The binder, a nanobody, covered a surface of the DUF3024 domain-containing protein from Larkinella punicea made up of a proline-bearing hydrophobic patch, charged strand residues, neighboring loops and the C-terminal tail.

Target sequence: MPMDILTTVDIIEIMENYIEKVRPPENIRKQLDLSYRIEDQSVILTEIRPIWNNPSESAEYSYAKATFIKSKNVWKIFWLRANLKWYSYEPMPEVSTLKEFLEIIDEDDYHCFKG

Starting nanobody: QVQLVESGGGLVQAGGSLRLSCAVSGRTFSYLAIGWFRQAPGKEREFVAGINGSGSSTYVADSAKGRFTISRDNAKNSVYLQMDSLKPEDTALYYCAAIYTSSAYIIRSPSQYNYWGQGTQVTVSS

Here is the predicted structure of the unmutated complex.
Amino acid sequence: MPMDILTTVDIIEIMENYIEKVRPPENIRKQLDLSYRIEDQSVILTEIRPIWNNPSESAEYSYAKATFIKSKNVWKIFWLRANLKWYSYEPMPEVSTLKEFLEIIDEDDYHCFKG
Amino acid sequence: QVQLVESGGGLVQAGGSLRLSCAVSGRTFSYLAIGWFRQAPGKEREFVAGINGSGSSTYVADSAKGRFTISRDNAKNSVYLQMDSLKPEDTALYYCAAIYTSSAYIIRSPSQYNYWGQGTQVTVSS
């Protein structure tokens, strides 16, 4: 079920500002960039890389997800393992705000999101 | 453009050791994950070991687990494969490969790696 439009606008502003802060240097962005997508109640962080068999095309690879739980007014945090399945982020499974989620991604204390 | 040059291959008796080096050109080495692959004649290229850009995570294939160790030295723009307890089955052409990624997990598929070295031959005699 999609989020309402006013909430979505706020999320987009937060995520656009975040991505601009953390994206790789411009000189490697054709080979590695960062982005996000909003899917139902989730915000998903992705990296963008060219595909090997057609370098003019790119693919997105997810690495972190926050899912909003309306009944609790919290964001659940997930990470992606090598089997490409989402797992709860056990050190801090929930946060109150999307910005707190992004702080956890930046700190990456347990090397779950980036390497 | 990223260029990779392997060195350290050669002929060694079974039970011996070799240290392979992968020298990587460029100023963006910390954004490159590095994998070692090998290919014996008539076989497909197989993953041997990998290390992510930060060096926080490594993975070694089951066939080499406990015998091979991968490491990186960002000051020297180099990745190393220490190969101990070598067996004749380890005989192959060894390649290092690179991909720009910030992935925490180790990418093991050769089809995802964009940059490849020319290879260095490892021959293990019985």

All structures and effects here were computed, not measured, each effect resting on a model's assessment of the predicted interface. Numbering is sequential along each chain, and "the template" means the best design at that point.

## Mutant 1: T28V, T101A, I107L

I'd call this trio a loser for predicted binding. In CDR3, Thr101 had hydrogen-bonded to target Glu47 and Arg49, which alanine only grazed, and binder Gln112 also lost its bond to Arg49. CDR1's Val28 still met target Ile28, and position 107 was peripheral, so the missing hydroxyl seemed the likeliest cause.

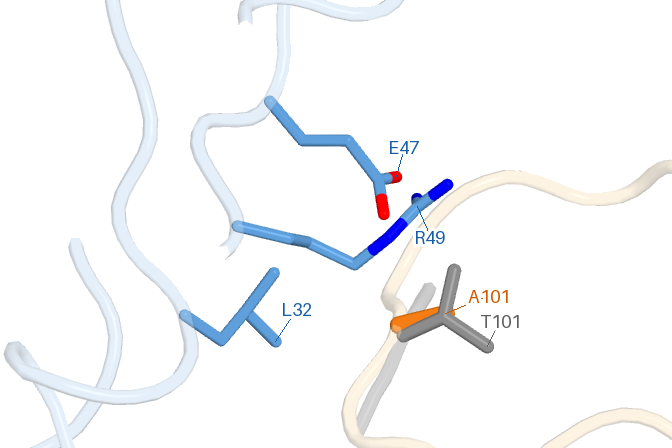
T101A beside target Leu32, Glu47 and Arg49, with the old side chain gray, the new one orange and target residues blue. Throughout, dashed lines are the polar contacts of just the one model drawn; some don't hold up in repeat predictions, and the text doesn't count them.

## Mutant 2: S102D, Y115R

S102D with Y115R versus the template: a large predicted advantage to the template. CDR3's Ser102 had hydrogen-bonded to target Glu47 and the Gly115 backbone, while Tyr115 only brushed target Gln31. The mutant could not be placed reliably, perhaps because aspartate repelled Glu47.

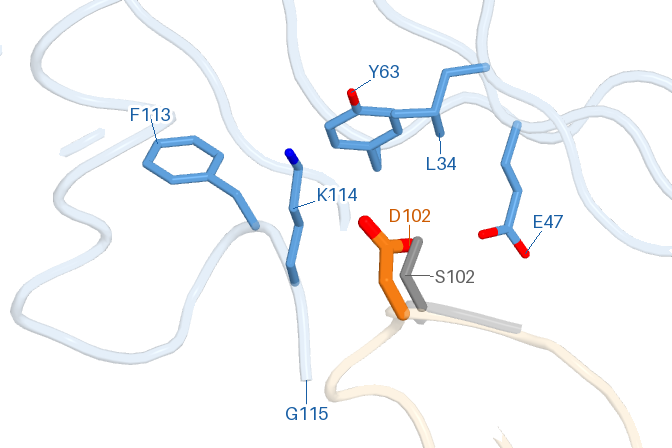
S102D laid onto the template's pose, near target Glu47, Lys114 and Gly115.

## Mutant 3: N52Q, S103Y

For N52Q with S103Y, the prediction was a large loss of affinity. CDR2's Asn52 had rested on target Gly115, and CDR3's Ser103 had skimmed Glu47 and the tail. No dependable pose emerged; the larger side chains may have crowded this area.

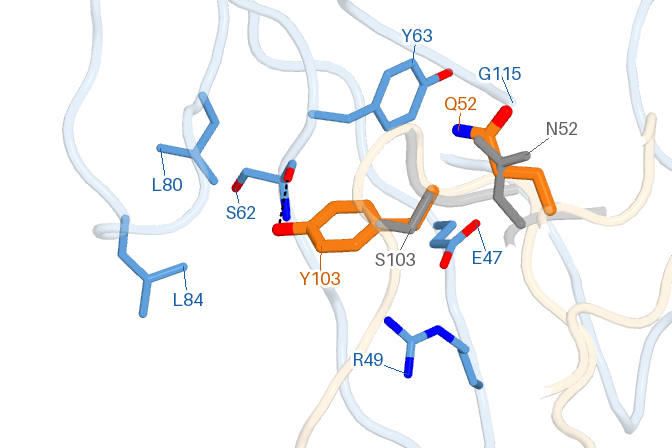
S103Y and N52Q with target Glu47, Arg49, Tyr63 and Gly115.

## Mutant 4: Y31L, Y115E

Looking at Y31L with Y115E, the computed binding verdict was strongly unfavorable. CDR1's Tyr31 had lain against target Pro25 and Ile28. Aromatic rings stack well on proline, which leucine may have failed to mimic, but the pose was uncertain and the new acid at binder position 115 could also have mattered.

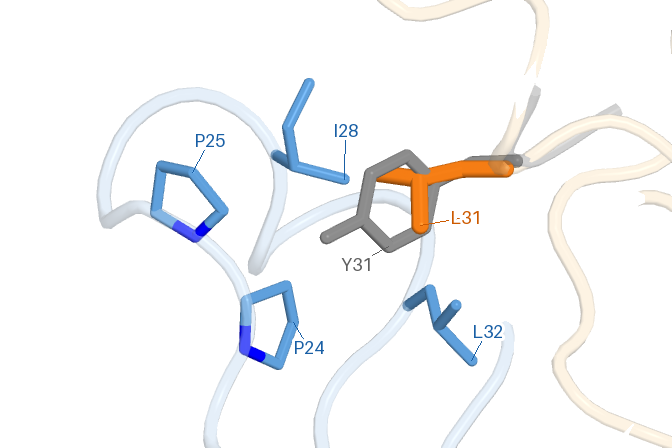
Y31L with target Pro24, Pro25, Ile28 and Leu32.

## Mutant 5: Y31F, N114D

I'd call Y31F with N114D a heavy loser for predicted binding. Phenylalanine kept the ring but dropped the hydroxyl, while aspartate added charge where CDR3's Asn114 had lightly touched target Trp52. The mutant had no convincing placement, and the earlier contacts did not explain so large a loss.

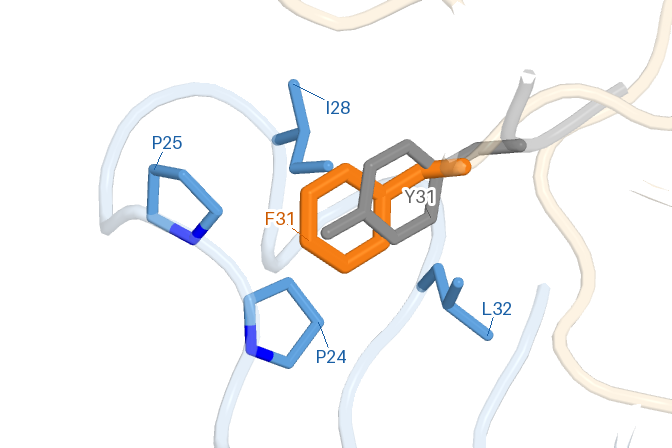
Y31F with target Pro24, Pro25, Ile28 and Leu32.

## Mutant 6: S54N, Y100F

S54N with Y100F versus the template: predicted advantage to the mutant, which became the template. CDR2's Asn54 sat against target Gly115, as serine had. CDR3's Phe100 kept target Gln31 but lost Ile28, and binder Tyr31 slipped off Pro25. These contacts left the gain unexplained.

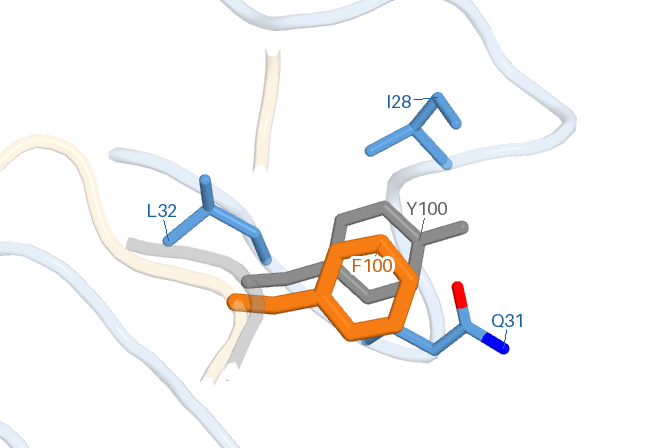
Y100F with target Ile28, Gln31 and Leu32.

## Mutant 7: N52S, A104R

For N52S with A104R, the predicted outcome was a gain of affinity, and both were carried forward. CDR3's Ala104 had nestled against target Cys112, Phe113 and Lys114. Arginine gave up Phe113 but hydrogen-bonded to the target's His111 backbone, a plausible benefit of its reach and donor groups. Binder Ser52 stayed on Gly115, and Tyr31 gained target Pro24, Pro25 and Leu32, so credit could not be assigned to one change.

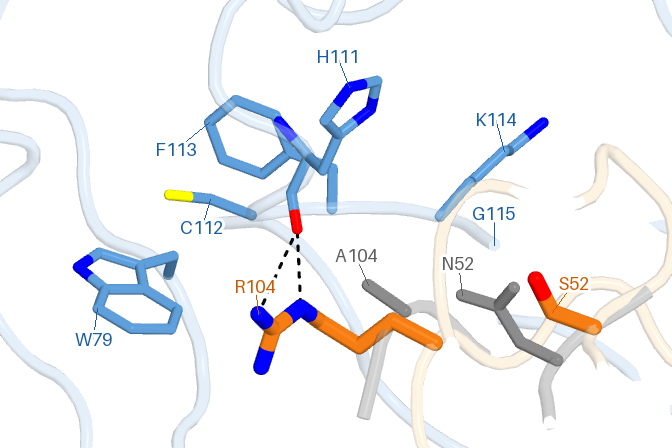
A104R and N52S with target Trp79 and His111 through Gly115.

## Mutant 8: S56P, Y105W, Q112E

Looking at these three, the modelled binding verdict was sharply unfavorable. CDR3's Tyr105 had hydrogen-bonded to the backbone of target Leu80 and Ala82, while binder Ser56 and Gln112 had touched target His111 and Trp52, respectively. With no reliable pose, tryptophan's bulk, proline's rigidity in CDR2 and the added charge all remained suspects.

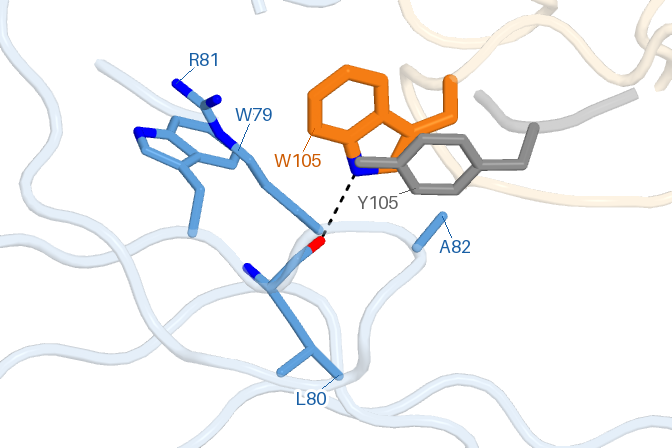
Y105W with target Trp79, Leu80, Arg81 and Ala82.

## Mutant 9: T28Q, Y105V

I'd call T28Q with Y105V a loser for expected binding. Binder Gln28 still leaned on target Ile28. Val105 reached only target Ala82, giving up tyrosine's hydrogen bonds and its Arg81 contact, while binder Arg104 picked up target Trp79 and Leu80. Either valine's short, branched shape or the glutamine could have been responsible.

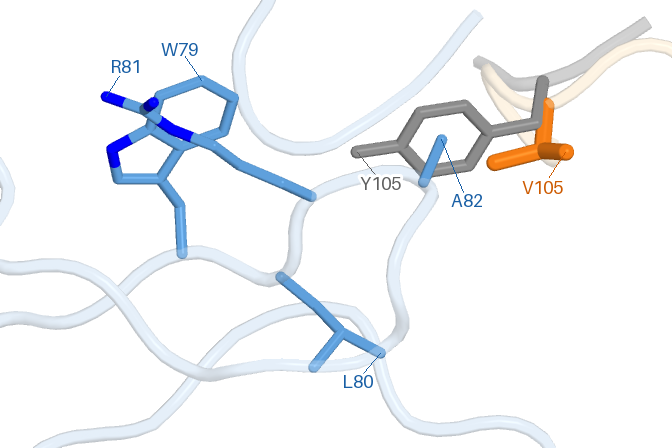
Y105V with target Trp79, Leu80, Arg81 and Ala82.

## Mutant 10: F100H, T101E, S102Y

This trio versus the template: a large predicted advantage to the template. Binder Phe100 had by now covered target Ile28, Gln31 and Leu32, and Thr101 and Ser102 had both bonded to Glu47. The mutant's placement was unresolved, but an acid and a bulky ring probably substituted poorly for those small hydroxyl residues.

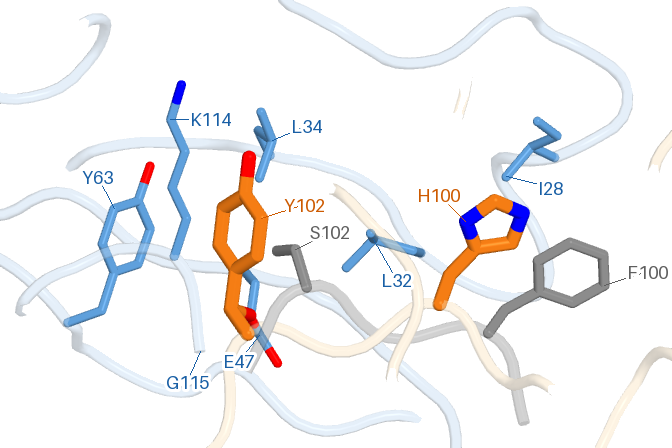
S102Y and F100H with target Ile28, Leu32, Glu47 and Gly115.

## Mutant 11: F100Y, S102T, S111K

For these three mutations, the prediction was a gain of affinity, and all joined the template. Binder Thr102 kept serine's bonds to target Glu47 and Gly115 and added contact with Lys114, possibly thanks to its extra methyl. The restored Tyr100 met the same residues as phenylalanine, and CDR3's Lys111 lay against target Trp52 as serine had. None was tested alone.

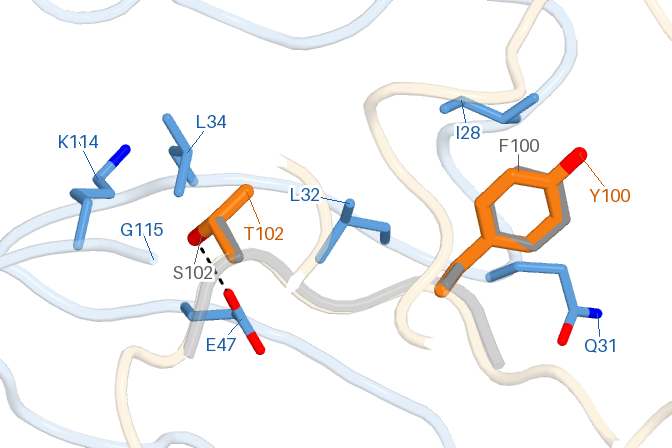
S102T and F100Y with target Ile28, Gln31, Glu47, Lys114 and Gly115.

## Mutant 12: I99A, R104A

Looking at I99A with R104A, the predicted binding verdict was strongly unfavorable. Binder Ala104 traded the bond to target His111 for a backbone bond with Phe113, and Ala99 lost a faint contact with Arg49. Binder Thr101 also lost its Arg49 bond, and Tyr31 left Pro24 and Leu32, suggesting that trimming CDR3 disturbed the wider interface.

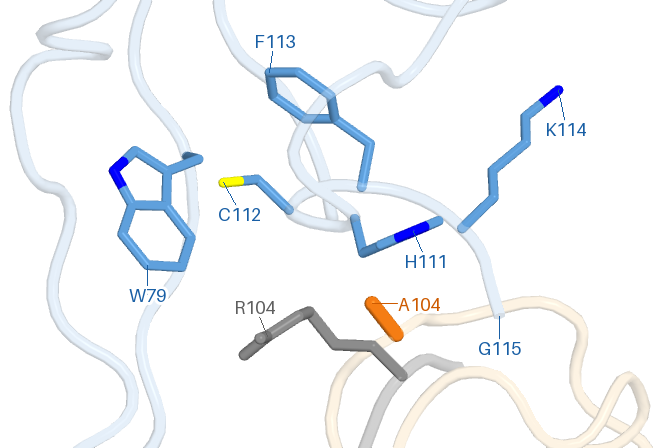
R104A with target Trp79 and His111 through Gly115.

## Mutant 13: T101N, R104F

I'd call T101N with R104F a loser for modelled binding by a wide margin. No trustworthy pose resulted. Phenylalanine's side chain could not donate arginine's bond to target His111, and asparagine may have had the wrong geometry to bridge target Glu47 and Arg49 as threonine had.

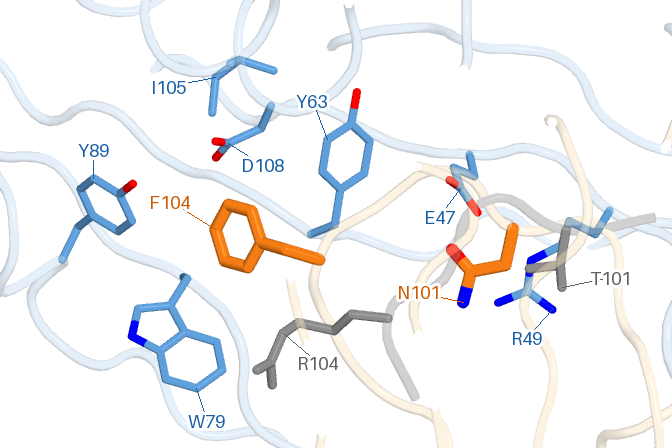
R104F and T101N with target Glu47, Arg49, Tyr63 and Trp79.

## Mutant 14: T101S, S103A, R104A

These three versus the template: a large computed advantage to the template. Binder Ser101 held target Glu47 but released Arg49, and Ala104 again lost His111, while Tyr31 again left Pro24 and Leu32. New bonds, including one from the binder's Ala103 backbone to Glu47, apparently did not compensate. The resemblance to mutant 12 pointed to R104A without isolating it.

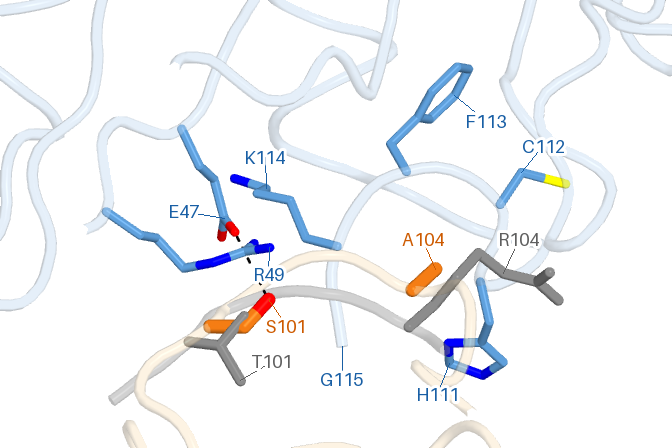
R104A and T101S with target Glu47, Arg49 and His111 through Gly115.

## Mutant 15: R27Q, Y105L

For R27Q with Y105L, the prediction was essentially no change in affinity, and the template stood. CDR1 position 27 made no lasting target contact either way. Like valine, Leu105 touched only target Ala82. Binder Arg104 exchanged its His111 bond for bonds to the target's Leu80 and Cys112 backbones and contact with Trp79, perhaps offsetting tyrosine's lost bonds.

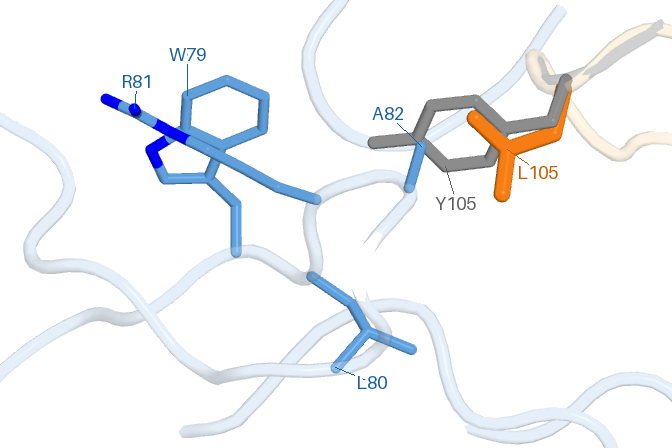
Y105L with target Trp79, Leu80, Arg81 and Ala82.

## The best design and what the target wanted

Mutant 11 was the best design, with a confidently modelled interface and far better predicted binding than the start. Its net mutations were N52S, S54N, S102T, A104R and S111K.

Final nanobody: QVQLVESGGGLVQAGGSLRLSCAVSGRTFSYLAIGWFRQAPGKEREFVAGISGNGSSTYVADSAKGRFTISRDNAKNSVYLQMDSLKPEDTALYYCAAIYTTSRYIIRSPKQYNYWGQGTQVTVSS

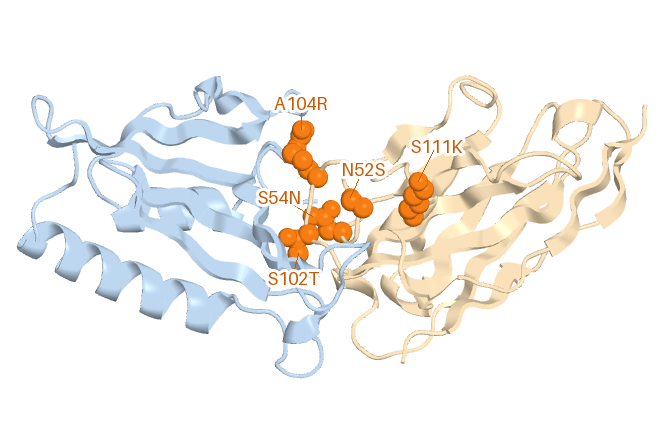
The final complex, with the target pale blue, the binder pale orange and side chains that differ from the start as orange spheres.

Because mutations always came in groups, preferences at single positions remained inferences. The predictions favored small hydroxyl residues at the center of CDR3, with Thr101 bridging target Glu47 and Arg49, and Thr102 linking Glu47 to the tail. They also favored a long hydrogen-bond donor, binder Arg104, reaching the target backbone, and aromatic rings at binder positions 31 and 100 over the patch around target Ile28.

Around that core, the binder's compact, polar Ser52 and Asn54 suited target Gly115, and its Lys111 and Gln112 rested on target Trp52. Binder position 105 accepted tyrosine or leucine. The predictions disfavored mutants that put acids or bulky rings at binder positions 101 to 103, or that replaced the binder's Tyr31, Thr101 or Arg104.